Researcher: How does a nanobody grip a site that mixes greasy side chains with loop backbone and scattered charges? The target is a DUF1801 domain-containing protein from Flavobacteriaceae.

Target sequence: MDNSKKVETYFQENHLFKEGIATLRNLAHKTEATETFKWHAPVYTINNKNVFWIARFKNHFGLGFFNGVLLSDPKKVLENAQEGKTFAMRHWKFTKNDEIDEEGVLSYMLEALENQKKGIDAKALRK

Starting nanobody: EVQLVESGGGLVQPGGSLRLSCAASGRTVRFLATGWFRQAPGQEREFVALIRRLTGVADYSDSAKGRFTISRDNAKNTVYLQMNSLKPEDTGVYFCAAVDFDENGKVYWGQGTQVTVSS

Modeller: It has to cover the nonpolar surface while giving buried polar groups a partner. The structures here are computed, and every change in binding is a prediction rather than a measurement. Numbering runs sequentially along each chain, not by an antibody scheme.

At the start, the binder's CDR2 lies along the target's Gly68 to Lys76, while its CDR3 and framework share the target's Leu125. Each variant is compared with the parent sequence, the best design up to that point.

Researcher: Take Arg30→Tyr in CDR1, with Thr55→Ser and Val57→Ser in CDR2. Arg30 has no steady contact. Thr55 hydrogen-bonds to the target's Ser72 backbone and packs on Ser72 and Pro74; Val57 rests on its Asp73 and Lys76. What happens?

Modeller: The combination is predicted to be strongly beneficial and becomes the parent sequence. Ser55 keeps the hydrogen bond, Ser57 touches Lys76, and Tyr30 makes no steady contact. The binder's Arg52 and Arg53 gain salt bridges to the target's Asp73 and Glu111, respectively. Smaller side chains may let CDR2 settle better, though no edit can be credited alone.

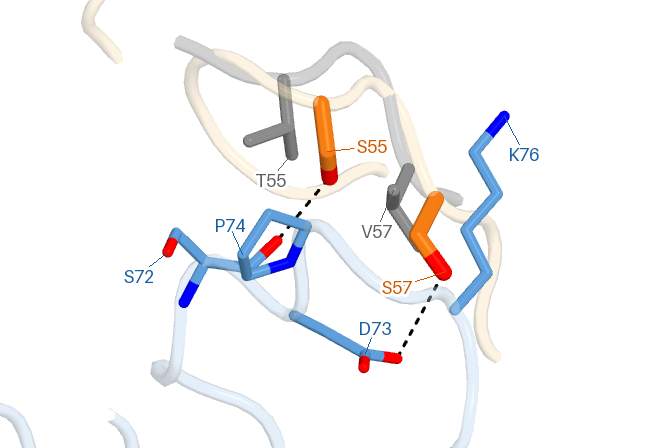
Thr55→Ser and Val57→Ser beside the target's Ser72, Asp73, Pro74 and Lys76, with old side chains gray, new ones orange and target residues blue. In every panel, a dashed line is a polar contact in that particular model; the discussion ignores those that don't recur across predictions.

Researcher: What about Arg52→Tyr, Arg53→Lys and Ser55→Asp? Besides those salt bridges and Ser55's bond, Arg52 hydrogen-bonds to the target's backbone at Gly68, Val69 and Leu71.

Modeller: These are predicted to be severely damaging, and no reliable pose emerges. Tyrosine probably cannot replace arginine's fan of hydrogen-bond donors, and Asp55 would bring negative charge near the target's Asp73.

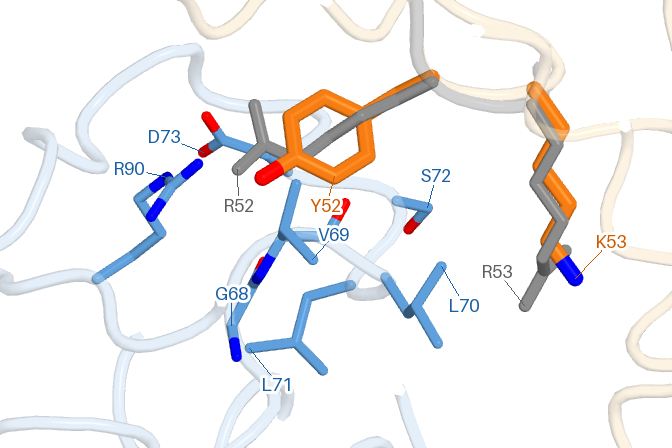
Arg52→Tyr and Arg53→Lys overlaid on the parent's pose, near target residues Gly68 to Asp73 and Arg90.

Researcher: Consider Asp59→Phe in CDR2, with Phe101→Val and Val107→Arg in CDR3. Asp59 pairs with the target's Arg90, Phe101 packs on its Leu70 and Ile120, and Val107 on its Ala124 and Leu125.

Modeller: The prediction is strongly deleterious, with the binder's placement uncertain. Removing a salt bridge, shrinking a hydrophobic side chain and putting charge against a nonpolar patch could each contribute.

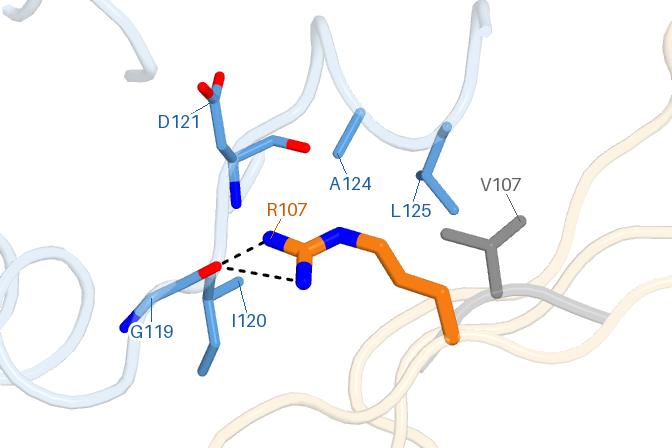
Val107→Arg beside the target's Ile120, Ala124 and Leu125.

Researcher: How do Ala33→Gln in CDR1 and Leu54→Ile in CDR2 fare? The old residues only graze the target's Leu70 and Ser72, respectively.

Modeller: The pair is predicted to be highly damaging. Gln33 packs on Leu70 and hydrogen-bonds to the target's Val69 backbone, while Ile54 has no steady contact. The binder's Arg52 loses its own bond to Val69 and its Asp73 salt bridge, so glutamine may be displacing a better partner.

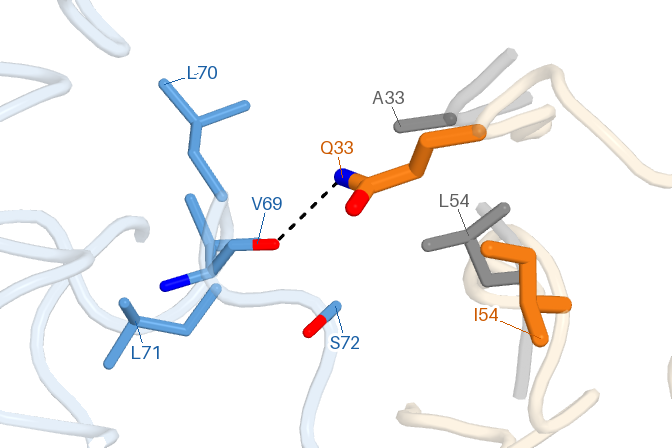
Ala33→Gln and Leu54→Ile beside target residues Val69 to Ser72.

Researcher: Suppose we take Ser57→Tyr, Asp59→Met and Phe101→Met. Ser57 touches the target's Lys76, Asp59 its Val69 and Arg90, and Phe101 its Leu70 and Ile120.

Modeller: A large deleterious effect is predicted, without a trustworthy pose. Methionine offers neither the charge that complements Arg90 nor phenylalanine's rigid face, which may matter, as may the bulk at 57.

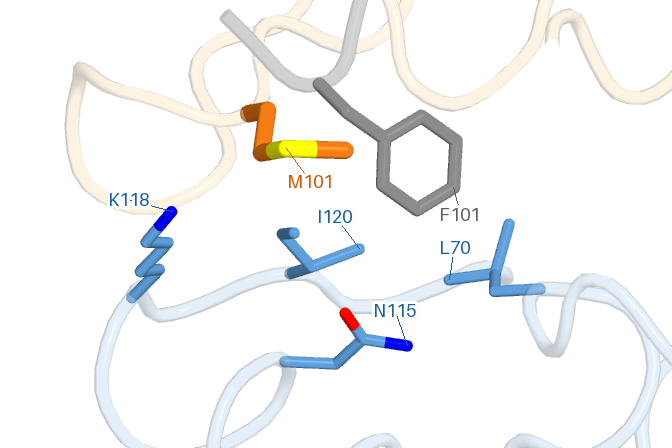
Phe101→Met among the target's Leu70, Asn115, Lys118 and Ile120.

Researcher: And Leu50→Asn, Phe101→Leu and Asn104→His? Leu50, in CDR2, packs on the target's Val69. Phe101 covers Leu70 and Ile120, and Asn104, in CDR3, brushes the target's Lys118 to Ile120.

Modeller: This variant is predicted to be very damaging, and its orientation is unresolved. A polar amide probably suits Val69 poorly, and leucine may cover less than the ring does.

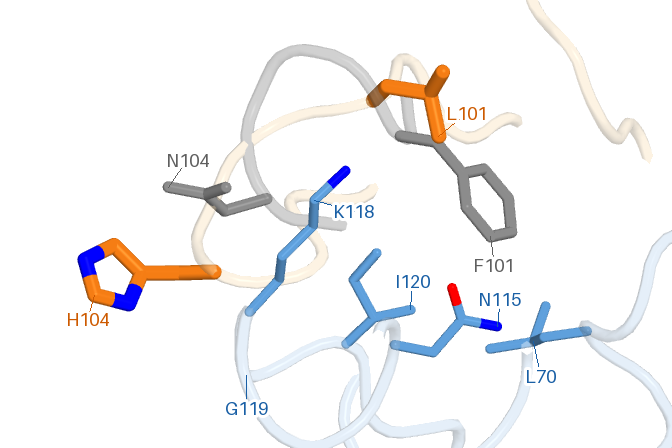
Phe101→Leu and Asn104→His overlaid on the parent's pose, near the target's Leu70, Asn115 and Lys118 to Ile120.

Researcher: What of Leu50→Ile, Arg53→Ile and Val99→Ala? Leu50 meets the target's Val69, Arg53 its Ser72 and Glu111, and Val99, in CDR3, its Leu125.

Modeller: Together they are predicted to be strongly deleterious, with no dependable docking. Isoleucine cannot pair with Glu111, and alanine may leave a gap at Leu125. The conservative edit at 50 cannot be judged separately.

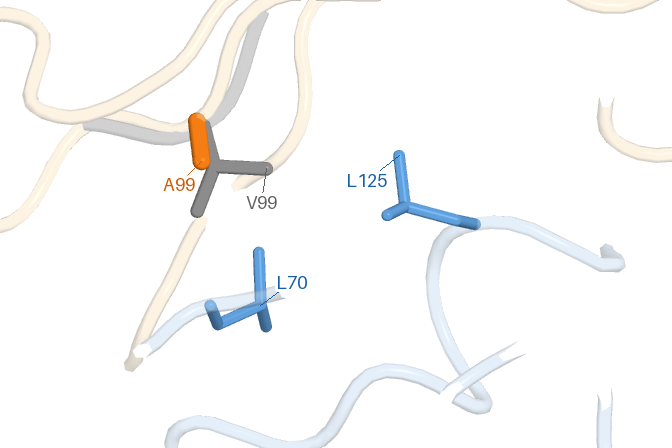
Val99→Ala overlaid on the parent's pose, near the target's Leu70 and Leu125.

Researcher: Now Thr28→Ser in CDR1, with Asn104→Tyr. Thr28 has no steady contact, and Asn104 skims the target's Lys118 to Ile120.

Modeller: These are predicted to be neutral, so the parent sequence stays. Ser28 still has no steady partner, while Tyr104 packs on Lys118. Contact with a flexible lysine at the rim probably adds little.

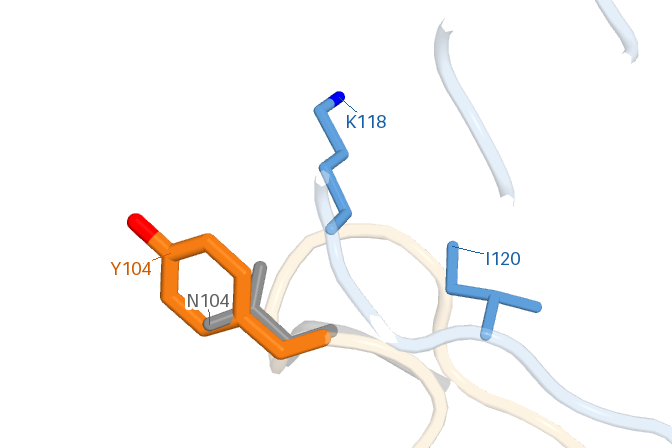
Asn104→Tyr beside the target's Lys118 and Ile120.

Researcher: What follows from Thr34→Val in CDR1 and Gly56→Asp in CDR2? Neither old residue steadily touches the target.

Modeller: The pair is predicted to be advantageous and is carried forward as the parent sequence. Val34 makes no steady contact, Asp56 grazes the target's Lys76, and the binder's Ser57 shifts from Lys76 to Asp73. Charge attraction or a better-supported loop might help, but the contacts alone do not explain the gain.

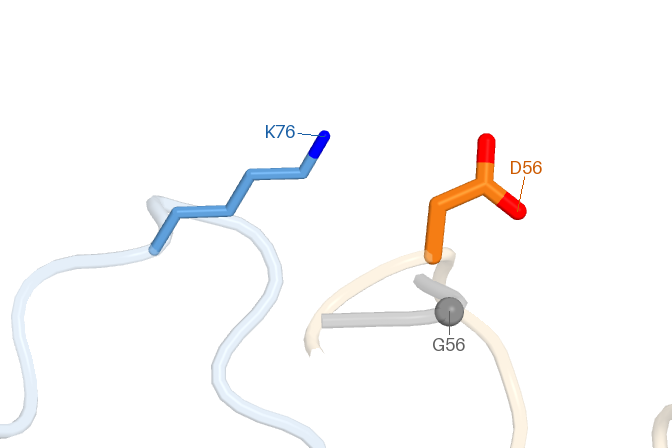
Gly56→Asp near the target's Lys76.

Researcher: Take Arg52→Leu and Ser55→Asn. Arg52 bonds to the target's Gly68, Val69 and Leu71 backbone and pairs with Asp73; Ser55 bonds to the Ser72 backbone.

Modeller: Severe damage is predicted, and the complex has no convincing pose. Leucine's side chain supplies neither hydrogen bonds nor charge, so it would probably leave the target's carbonyls unsatisfied. Asn55 may contribute too.

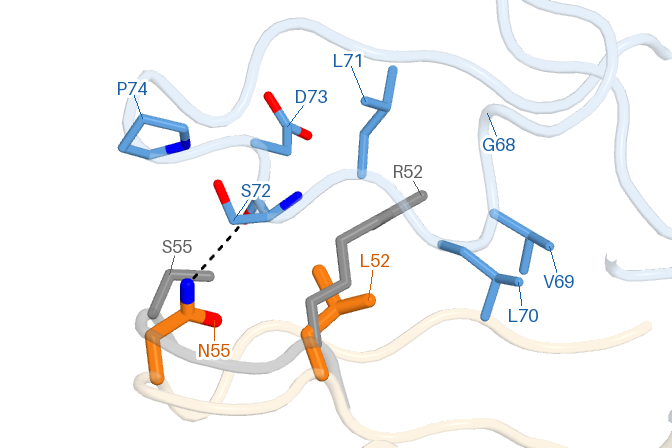
Arg52→Leu and Ser55→Asn along target residues Gly68 to Pro74.

Researcher: How about Ala33→Leu, Arg52→Asn and Leu54→Phe? Arg52 holds that same loop, while Ala33 and Leu54 lightly touch the target's Leu70 and Ser72.

Modeller: They are predicted to be highly deleterious. Leu33 packs on Leu70, and Phe54 only brushes Ser72. Asn52 bonds to the Leu71 and Ser72 backbone, but the links to Gly68, Val69 and Asp73 disappear, as do the hydrogen bonds from the binder's Ser55 and Ser57. Asparagine seems too short, and lacks the charge, to stand in for arginine.

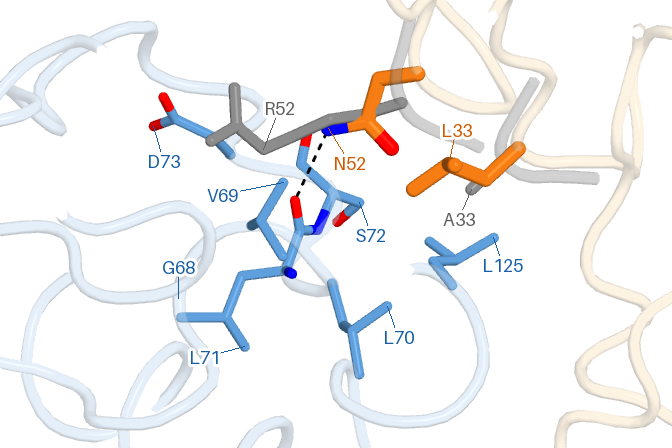
Arg52→Asn and Ala33→Leu with target residues Gly68 to Asp73 and Leu125.

Researcher: Consider Leu50→Met, Leu54→Asn and Val107→Pro. Leu50 sits on the target's Val69, Leu54 grazes its Ser72, and Val107 covers its Ala124 and Leu125.

Modeller: This set is predicted to be damaging. Met50 reaches Leu70 as well as Val69, Asn54 has no steady contact, and Pro107 retains only Ala124. The binder's Arg53 gains a hydrogen bond to the target's Asn115, but Arg52 loses its Asp73 salt bridge. The losses apparently outweigh the additions.

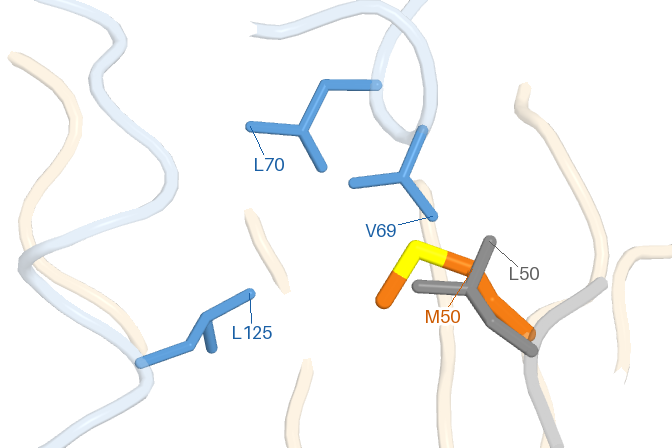
Leu50→Met near the target's Val69, Leu70 and Leu125.

Researcher: And Leu50→Gly, Phe101→Val and Asn104→Asp? Leu50 packs on the target's Val69, Phe101 now on its Leu70, Asn115 and Ile120, and Asn104 lies lightly against Lys118 to Ile120.

Modeller: The predicted effect is strongly deleterious, leaving no reliable arrangement. Glycine and valine remove much nonpolar surface, which an acid near Lys118 would be unlikely to make up for.

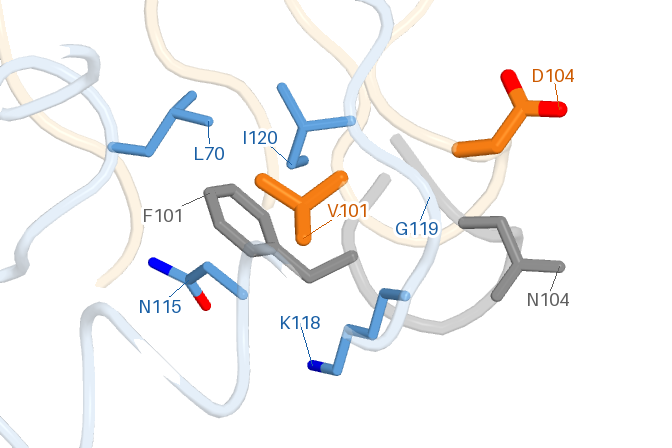
Phe101→Val and Asn104→Asp near the target's Leu70, Asn115 and Lys118 to Ile120.

Researcher: What do Ser57→Tyr and Phe101→Ser do? Ser57 hydrogen-bonds to the target's Asp73, and Phe101 fills the space by Leu70, Asn115 and Ile120.

Modeller: They are predicted to be very damaging. Tyr57 packs on the target's Asp73 and Lys76 and bonds to its Leu78 backbone, but Ser101 merely skims Lys118 and Ile120. Uncovering the hydrophobic patch is a likely cost, although tyrosine also gives up the Asp73 hydrogen bond.

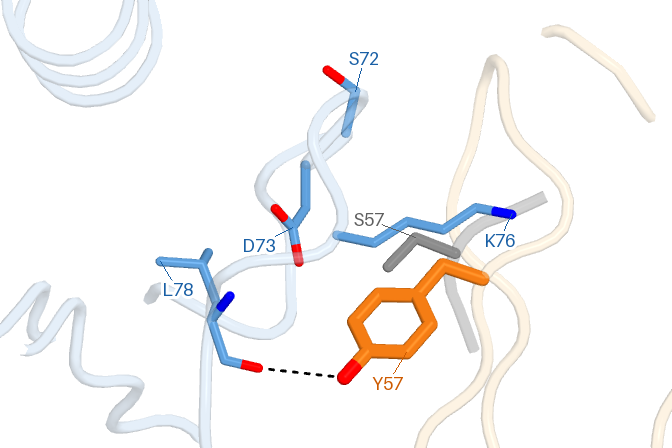
Ser57→Tyr beside the target's Ser72, Asp73, Lys76 and Leu78.

Researcher: Suppose we combine Ala33→Leu, Val99→Ile and Phe101→Val. Ala33 grazes the target's Leu70, Val99 meets its Leu125, and Phe101 spans Leu70, Asn115 and Ile120.

Modeller: That is predicted to be deleterious. Leu33 packs on Val69 and Leu70, Ile99 keeps Leu125, and Val101 holds only Ile120. The binder's Asp102 gains a salt bridge to the target's Lys118, while Val107 loses Ala124 and Leu125. Leu33 may partly make up for the missing ring, but CDR3 seems to fit less well.

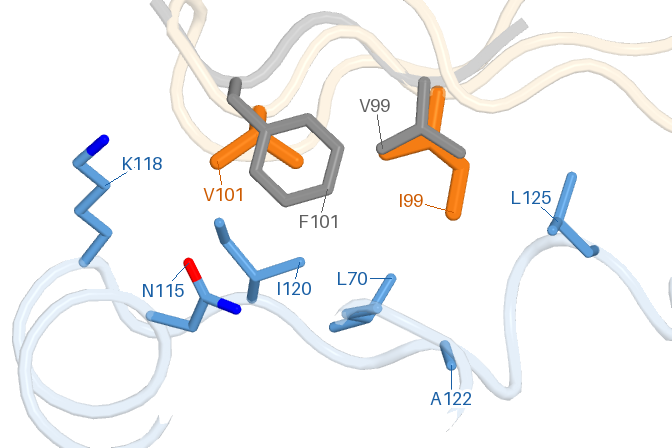
Phe101→Val and Val99→Ile near the target's Leu70, Asn115, Ile120 and Leu125.

Researcher: What about Asp56→Arg, Ser57→Glu and Phe101→Leu? Asp56 brushes the target's Lys76, Ser57 bonds to its Asp73, and Phe101 packs on Leu70, Asn115 and Ile120.

Modeller: A heavily damaging effect is predicted, with no credible pose. Arg56 near Lys76 and Glu57 near Asp73 would both bring like charges together, probably compounding the loss of the ring.

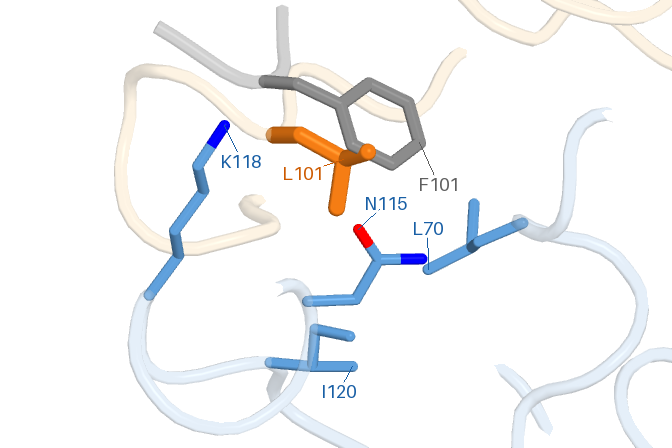
Phe101→Leu among the target's Leu70, Asn115, Lys118 and Ile120.

Researcher: Which design comes out best overall?

Modeller: The one carrying Arg30→Tyr, Thr34→Val, Thr55→Ser, Gly56→Asp and Val57→Ser. It is predicted to bind far better than the starting nanobody, with a confidently modelled interface.

Final sequence: EVQLVESGGGLVQPGGSLRLSCAASGRTVYFLAVGWFRQAPGQEREFVALIRRLSDSADYSDSAKGRFTISRDNAKNTVYLQMNSLKPEDTGVYFCAAVDFDENGKVYWGQGTQVTVSS

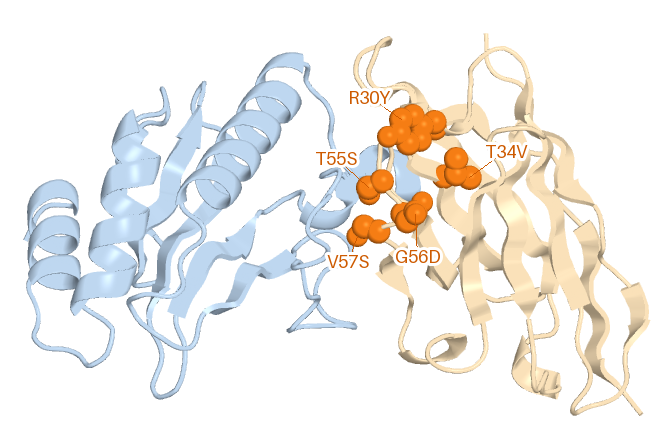
The whole final complex, with the target pale blue, the binder pale orange and side chains that differ from the start as orange spheres.

Researcher: So what does this target want from a binder?

Modeller: The predictions favor a polar grip on its loop beside hydrophobic packing, though edits always come in groups, so individual roles are inferred. In the binder's CDR2, that means a long, positive hydrogen-bond donor, Arg52, for the target's backbone and Asp73. It also means small hydroxyl side chains at 55 and 57, and an acid at 59 for the target's Arg90.

For packing, they favor the binder's Leu50 on Val69 and an aromatic ring, Phe101, across Leu70 and Ile120. The binder's Val99, Val107 and framework Trp109 surround the target's Leu125, while framework Phe37 and Phe47 cover its Phe87. Position 104 appears more forgiving.

They weigh against replacing Arg52 or Phe101, since every variant doing so fares worse. Crowding position 33, facing like charges at 56 and 57, and gaining new contacts at the expense of Arg52's bonds or the packing on Leu125 also look best avoided.